Researcher: A lysine on a strand of our target, the bacterial sulfurtransferase complex subunit TusB, faces aspartates on an antibody Fv.

The target sequence is: MSNLYLVDKIYGQNGLKIAQSDPDAKVVLIQDGVYLDASALAAKGAKVYAVAPDVERRGLSGKLSGSVEIIDYDQLVDLIVANKVINFA

The starting Fv is: VH: QVQLVQSGAEVKKPGASVKVSCKAFGYNFLYGNLHWVRQAPGQGLEWVGWINPYNGGTNYAQKFQGRVTMTRDTSISTAYMELSRLRSDDTAVYYCARLISFGHNEVIWGQGTMVTVSS VL: DIQMTQSPSSVSASVGDRVTIACRASESRSIDLNWYQQRPGKAPQLLIYAASRLASGVPSRFSGSGSGTDFTLTINSLQPEDFATYYCQQDDMHRMTFGGGTKLEIK

Modelled complex:
Amino acid sequence: MSNLYLVDKIYGQNGLKIAQSDPDAKVVLIQDGVYLDASALAAKGAKVYAVAPDVERRGLSGKLSGSVEIIDYDQLVDLIVANKVINFA
Amino acid sequence: QVQLVQSGAEVKKPGASVKVSCKAFGYNFLYGNLHWVRQAPGQGLEWVGWINPYNGGTNYAQKFQGRVTMTRDTSISTAYMELSRLRSDDTAVYYCARLISFGHNEVIWGQGTMVTVSS
Amino acid sequence: DIQMTQSPSSVSASVGDRVTIACRASESRSIDLNWYQQRPGKAPQLLIYAASRLASGVPSRFSGSGSGTDFTLTINSLQPEDFATYYCQQDDMHRMTFGGGTKLEIK
């Protein structure tokens, strides 16, 4: 079971830093966390997701890396159920 | 009813290209990557790559790099896989699939498209 | 890319038997490991996700276990409808690989 890092603005940089040393990290950018740059993590093999309403609400549609998978809230719930959640929101 | 419906069987000569379509029904096509997987007759499953329907980003298996192109048309909820410079060993059933491993109700396979490459 | 080695390549068993299929990853990272069942002429269907979680509608005689590099699928009390080919699948960096498959034949 992989760690799922929930990343928002306040503690998100700490979450991304810890995720870099976790070879099985999954990262979900939520709320203002969608402004954070997770491309270095994605390049190292972390699975990076962003929640579509948070992206769209902030005018970031089309501005995130193509390797960031865009998901809805139902998919976020499935991620949460299937993984060990580490909250940095 | 959630489903992925693929285009019909294709017969091609070596050196040609093939473009397979995959139309999504019953869910929001933009969310979740769409994968292509092939299976040669009597052989196992082989991942070809994925497309992010939201922004058009792609990731291809190394074996297919330079020969495969994945695109989508969001206005008709349709993804495409084009394979060029076909060889006889490209003969396979090509599947599109949602393979989001974290959500069991999100895993959906198309019916498959047989592509036959013969001289 | 992580390679998945699946064994055995085929197994023959009787109805009621317990069958175990192994899958080994080439690297020791924690992996999202899935198991698929493919009946002849059909697309694969998800059986197990996240190494051990049953997909919706899958009978409880199927179970998955393992971590690190070594994973198993177990079928308790084999039924005639379990005649199929089984594949493990991993999702590393959103780059997927499948095991070579195990053909389960019913005696």

Modeller: That lysine is K47, numbering sequentially along each chain. Binder residues carry VH or VL, and the rest are the target's. All structures and binding changes here are computed predictions, not laboratory measurements.

Researcher: Which direction does affinity move with VL D32Y?

Modeller: Downward, in the prediction. VL D32 forms salt bridges with K26 and K47, whereas the tyrosine candidate has no reliable pose. Removing a negative charge beside those lysines is the likely cost. The parent sequence changes only when a candidate beats it, so it stands.

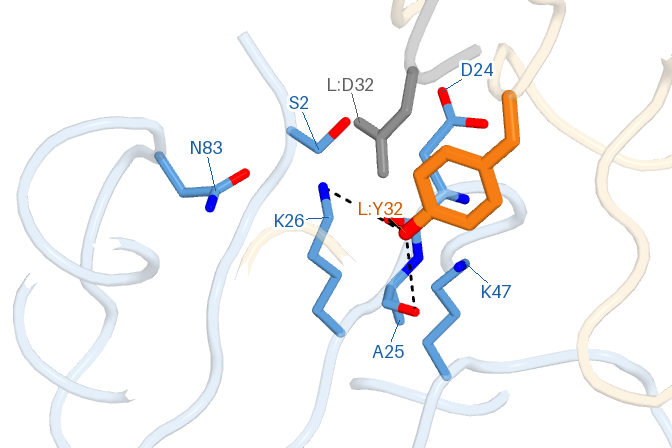
VL D32Y near K26 and K47, with the old side chain gray, the new one orange and target residues blue. These views use one predicted model apiece and draw its polar contacts as dashes; the description keeps to bonds found in a majority of the models.

Researcher: Explain briefly how VL I31V changes binding.

Modeller: It leaves predicted binding as is. Isoleucine grazes D24, while the smaller valine rests against M1. VH W50 gains contact with S67, but VL S30 loses a hydrogen bond to D24, perhaps an even trade.

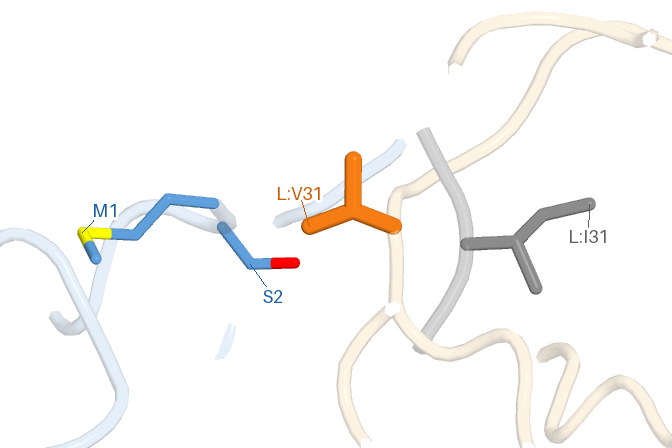
VL I31V beside target M1 and S2.

Researcher: Would ordering VL R53I give me a better binder?

Modeller: No, an equivalent one is expected. Arginine hydrogen-bonds to the V81 backbone and leans on A82, while isoleucine makes no lasting contact. Those interactions seem dispensable.

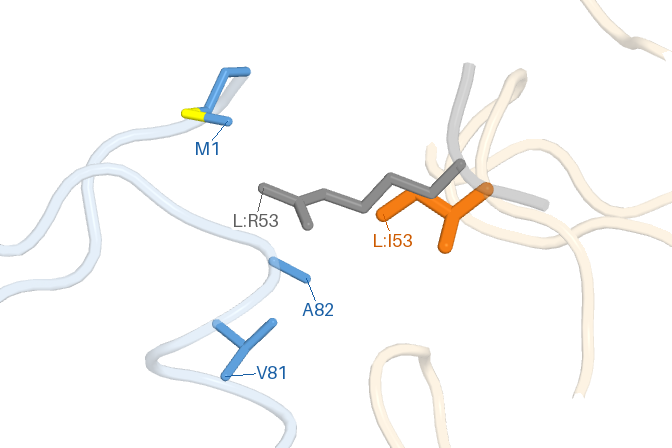
VL R53I near target V81 and A82.

Researcher: Do VH L30V and VL S30R together make the association less stable?

Modeller: No, modelled stability is about the same. Either side chain at VH 30 only brushes I70. VL R30 gives up serine's hydrogen bonds to D24 and lies against G45 and A46, which may compensate.

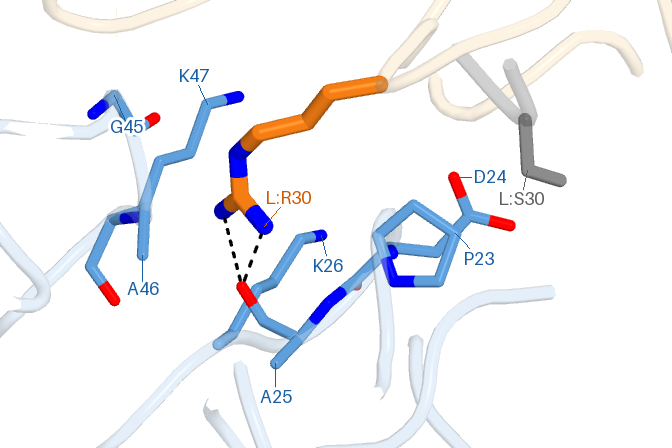
VL S30R near target D24, G45 and A46, with the old binder laid onto the new pose.

Researcher: Does VH G32K weaken or strengthen binding?

Modeller: It sharply weakens predicted binding. This glycine in CDR-H1 hydrogen-bonds backbone to backbone with I70, on a target strand. With lysine, no dependable pose emerges. Such a close approach probably leaves little room for a long, charged side chain.

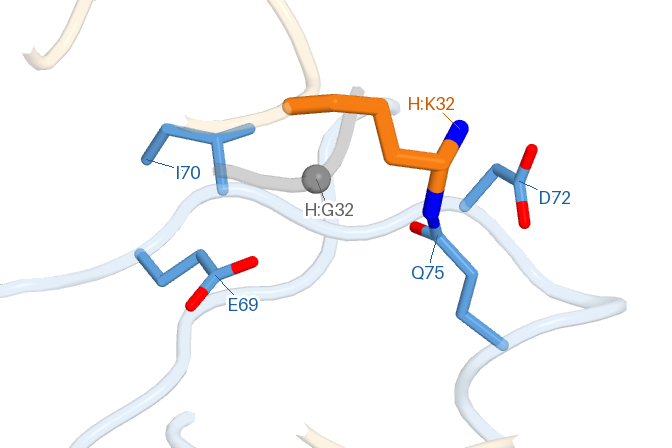
VH G32K beside target E69, I70 and Q75.

Researcher: Does VH N33Y weaken the interaction?

Modeller: No, the computed interaction is essentially unaffected. Tyrosine keeps asparagine's backbone hydrogen bond and packing with E69, and also bonds to the G66 and S67 backbones. VH N55 gains a bond to the L64 backbone and VL S30 loses one to D24. The contacts don't explain the lack of benefit.

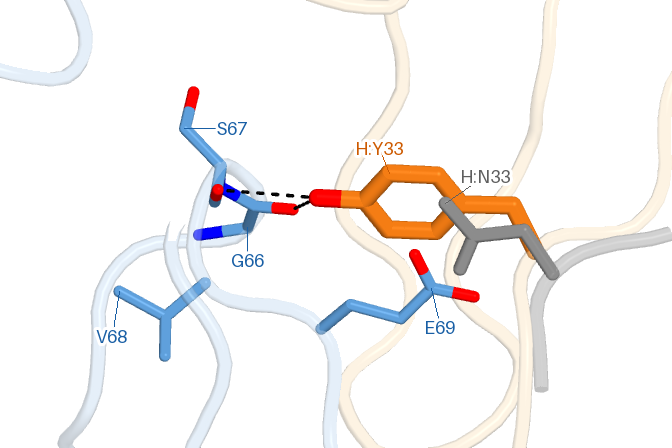
VH N33Y alongside target G66, S67 and E69.

Researcher: Which way does affinity go with VH G103N?

Modeller: Nowhere; predicted affinity stays put. Asparagine settles against D78, which glycine hardly reaches, but that contact apparently adds little.

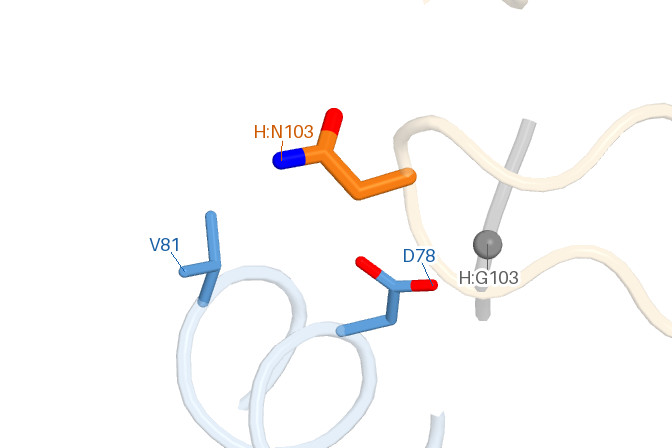
VH G103N near target D78 and V81.

Researcher: What does VL I31S do?

Modeller: It boosts predicted binding and joins the parent sequence. Where isoleucine skims D24, serine hydrogen-bonds to the M1 backbone. VH W50 gains contact with S67 and VL H94 with G45, though VL S30 and VL D91 lose backbone bonds to D24 and K47, respectively. Since valine brings no gain, the hydroxyl may matter more than the smaller size.

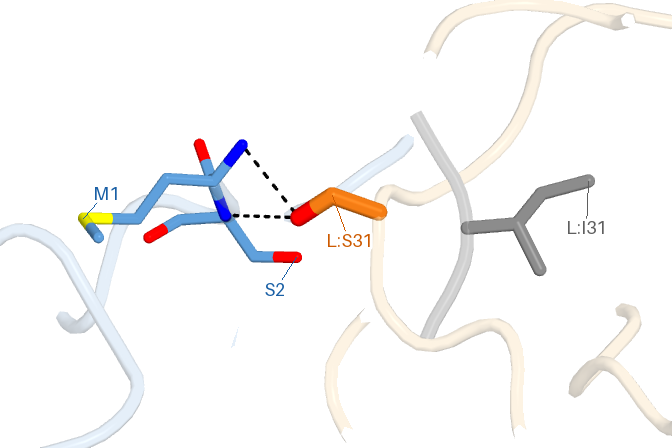
VL I31S beside target M1 and S2, with the old binder laid onto the new pose.

Researcher: Would VH Y31Q with VL H94W be a better binder to order?

Modeller: No, a far worse one is predicted. In the parent sequence, VH Y31 lies across A52, I70, I71 and D72, and VL H94 touches G45. The candidate cannot be placed with confidence. Lost aromatic packing, added bulk or both could be responsible.

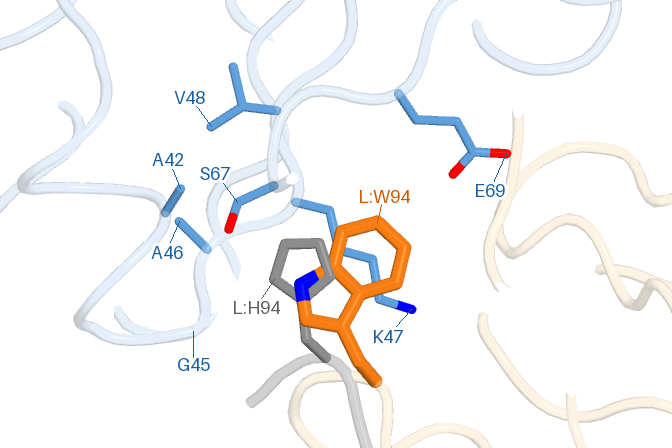
VL H94W near target G45, K47 and E69.

Researcher: Does combining VH N33Y with VL D92Y destabilize the association?

Modeller: No, the modelled association becomes more stable, and both mutations carry forward. VH Y33 again adds bonds to the G66 and S67 backbones, and VL Y92 grazes K47 where aspartate has no persistent contact. VL D91 regains its backbone bond to K47, and CDR-H3 packing shifts. VH N33Y alone is neutral on the earlier parent sequence, so neither mutation takes sole credit.

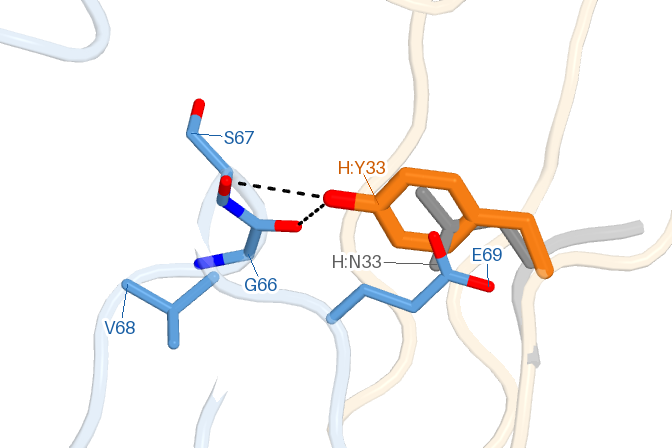
VH N33Y beside target G66, S67, V68 and E69.

Researcher: Is binding stronger or weaker with VH N52R?

Modeller: Much weaker, by prediction. Asparagine's compact amide hydrogen-bonds to the G66 and V68 backbones, while the arginine candidate has no trustworthy pose. Arginine is probably too long for that geometry.

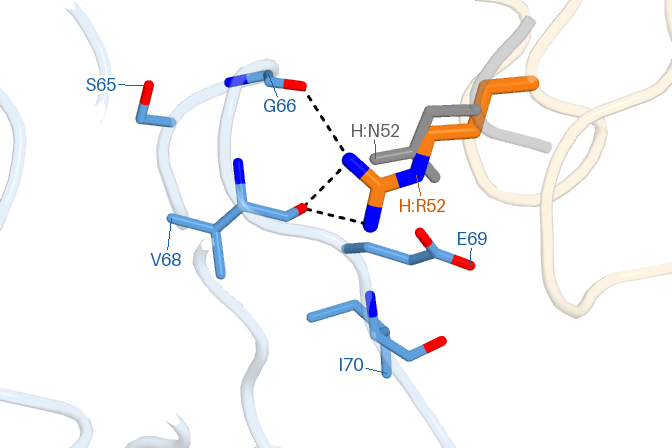
VH N52R near target G66 and V68.

Researcher: Do VL R29G and VL Y92Q weaken the interaction?

Modeller: No, it is essentially unaffected in the model. VL R29 only brushes P23 and D24, and glycine still brushes D24. Glutamine loses tyrosine's faint contact with K47. Elsewhere, VH S101 gains bonds to Y49 and E69. Neither replaced side chain looks essential.

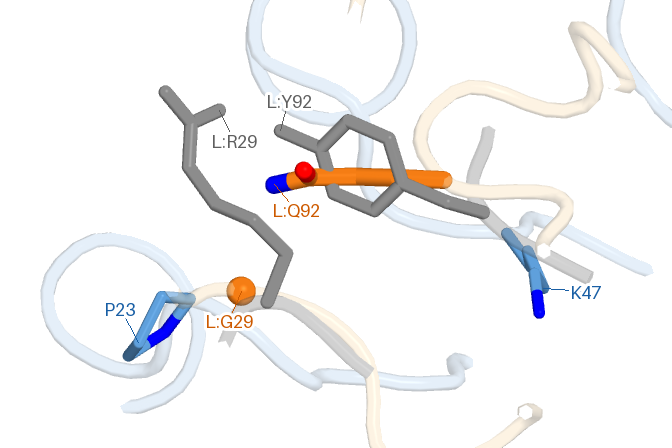
VL Y92Q and VL R29G with target P23 and K47.

Researcher: Where does affinity move with VH Y31Q alone?

Modeller: Steeply downward, in the prediction. Here the tyrosine covers A52, I70, I71 and D72, hydrogen-bonds to E56, and bonds through its backbone to Q75. Glutamine yields no reliable pose, presumably because it cannot replace the ring's broad surface. This could account for the earlier pair's loss, leaving VL H94W unresolved.

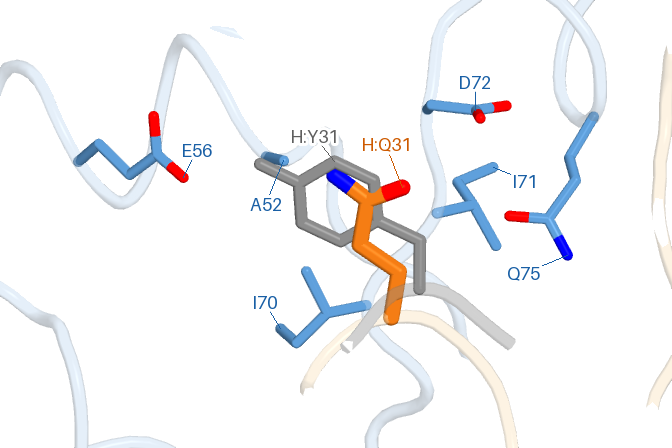
VH Y31Q among target A52, E56, I70 and D72.

Researcher: Briefly, how does VH N105K change binding?

Modeller: Computed binding stays as is. Asparagine touches D78, but lysine makes no stable contact despite its complementary charge. VH F102 meanwhile trades D74 for Y49 and L79. A nearby opposite charge does not guarantee a salt bridge.

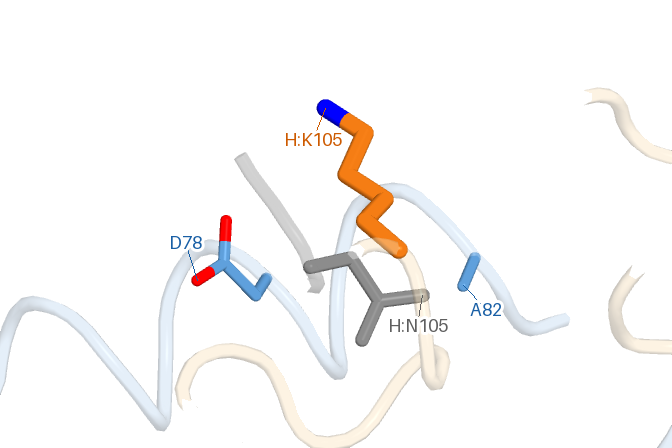
VH N105K near target D78 and A82.

Researcher: Would ordering VH G32Q with VL M93Q improve on what I have?

Modeller: No, a worse binder is expected. VH Q32 keeps the backbone bond to I70 and adds contact with Q75, while VL Q93 touches G45 as methionine does. VH Y31 loses contact with I71, and CDR-H3 repacks. Crowding at VH 32 would fit the lysine result, but neither mutation is isolated.

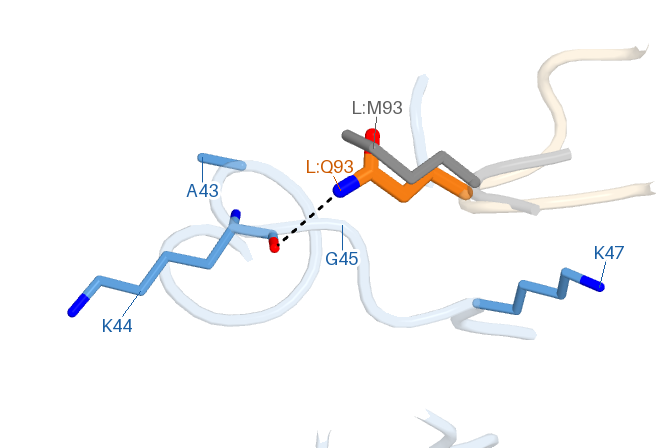
VL M93Q beside target K44, G45 and K47.

Researcher: Does VL M93G make the association less stable?

Modeller: No, predicted stability rises, and the mutation enters the parent sequence. Methionine's packing against G45 gives way to a backbone-to-backbone hydrogen bond with it. Glycine's small size and flexibility plausibly let the loop approach. VH S101 also bonds to Y49, and VH F102 gains contact with Y49 and I71.

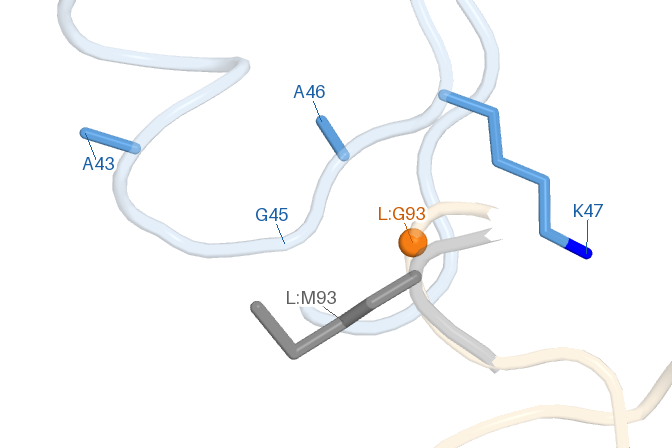
VL M93G beside target G45, A46 and K47.

Researcher: Do VH F102Y and VL M96W weaken or strengthen binding?

Modeller: They strengthen modelled binding, and both are kept. VH Y102 retains the ring's packing on Y49, Q75 and L79, loses I71 and adds a hydrogen bond to E69, while VH S101 loses its bond to Y49. Neither residue at VL 96 holds a target contact. The new hydroxyl may help, but tryptophan could act indirectly, so the credit belongs to the pair.

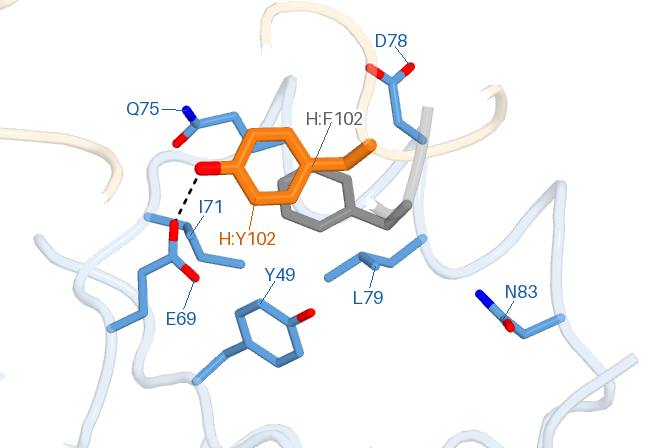
VH F102Y among target Y49, E69, Q75 and L79.

Researcher: Which candidate is best overall?

Modeller: The one carrying VH N33Y and F102Y with VL I31S, D92Y, M93G and M96W. It is predicted to bind far better than the start, with a confidently modelled interface.

Its sequence is: VH: QVQLVQSGAEVKKPGASVKVSCKAFGYNFLYGYLHWVRQAPGQGLEWVGWINPYNGGTNYAQKFQGRVTMTRDTSISTAYMELSRLRSDDTAVYYCARLISYGHNEVIWGQGTMVTVSS VL: DIQMTQSPSSVSASVGDRVTIACRASESRSSDLNWYQQRPGKAPQLLIYAASRLASGVPSRFSGSGSGTDFTLTINSLQPEDFATYYCQQDYGHRWTFGGGTKLEIK

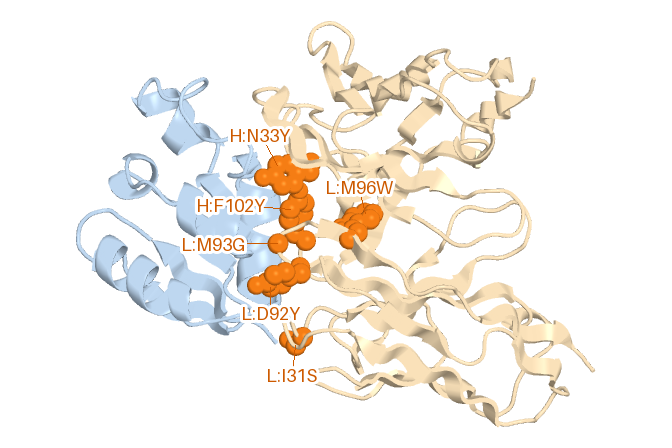
The whole final complex, with the target pale blue, the binder pale orange and side chains that differ from the start as orange spheres.

Researcher: What does this target want from a binder?

Modeller: The predictions favor a close fit along G66 to D72: an aromatic ring at VH 31, glycine at VH 32 pairing with the I70 backbone, and a short amide at VH 52. The best candidate also surrounds E69 with tyrosines at VH 33 and VH 102, though each gain comes with a partner mutation. VH Y54 bonds to E56 and S61, but is never varied.

On VL, they favor a negative charge at VL 32, which faces K47 alongside VL D91, a small polar residue at VL 31, and glycine at VL 93 against the G45 backbone. Changes at VL 53, VH 103 and VH 105 make little predicted difference. They argue against removing the VH 31 ring, putting long side chains at VH 32 or VH 52, and trading the VL 32 acid for a bulky neutral residue.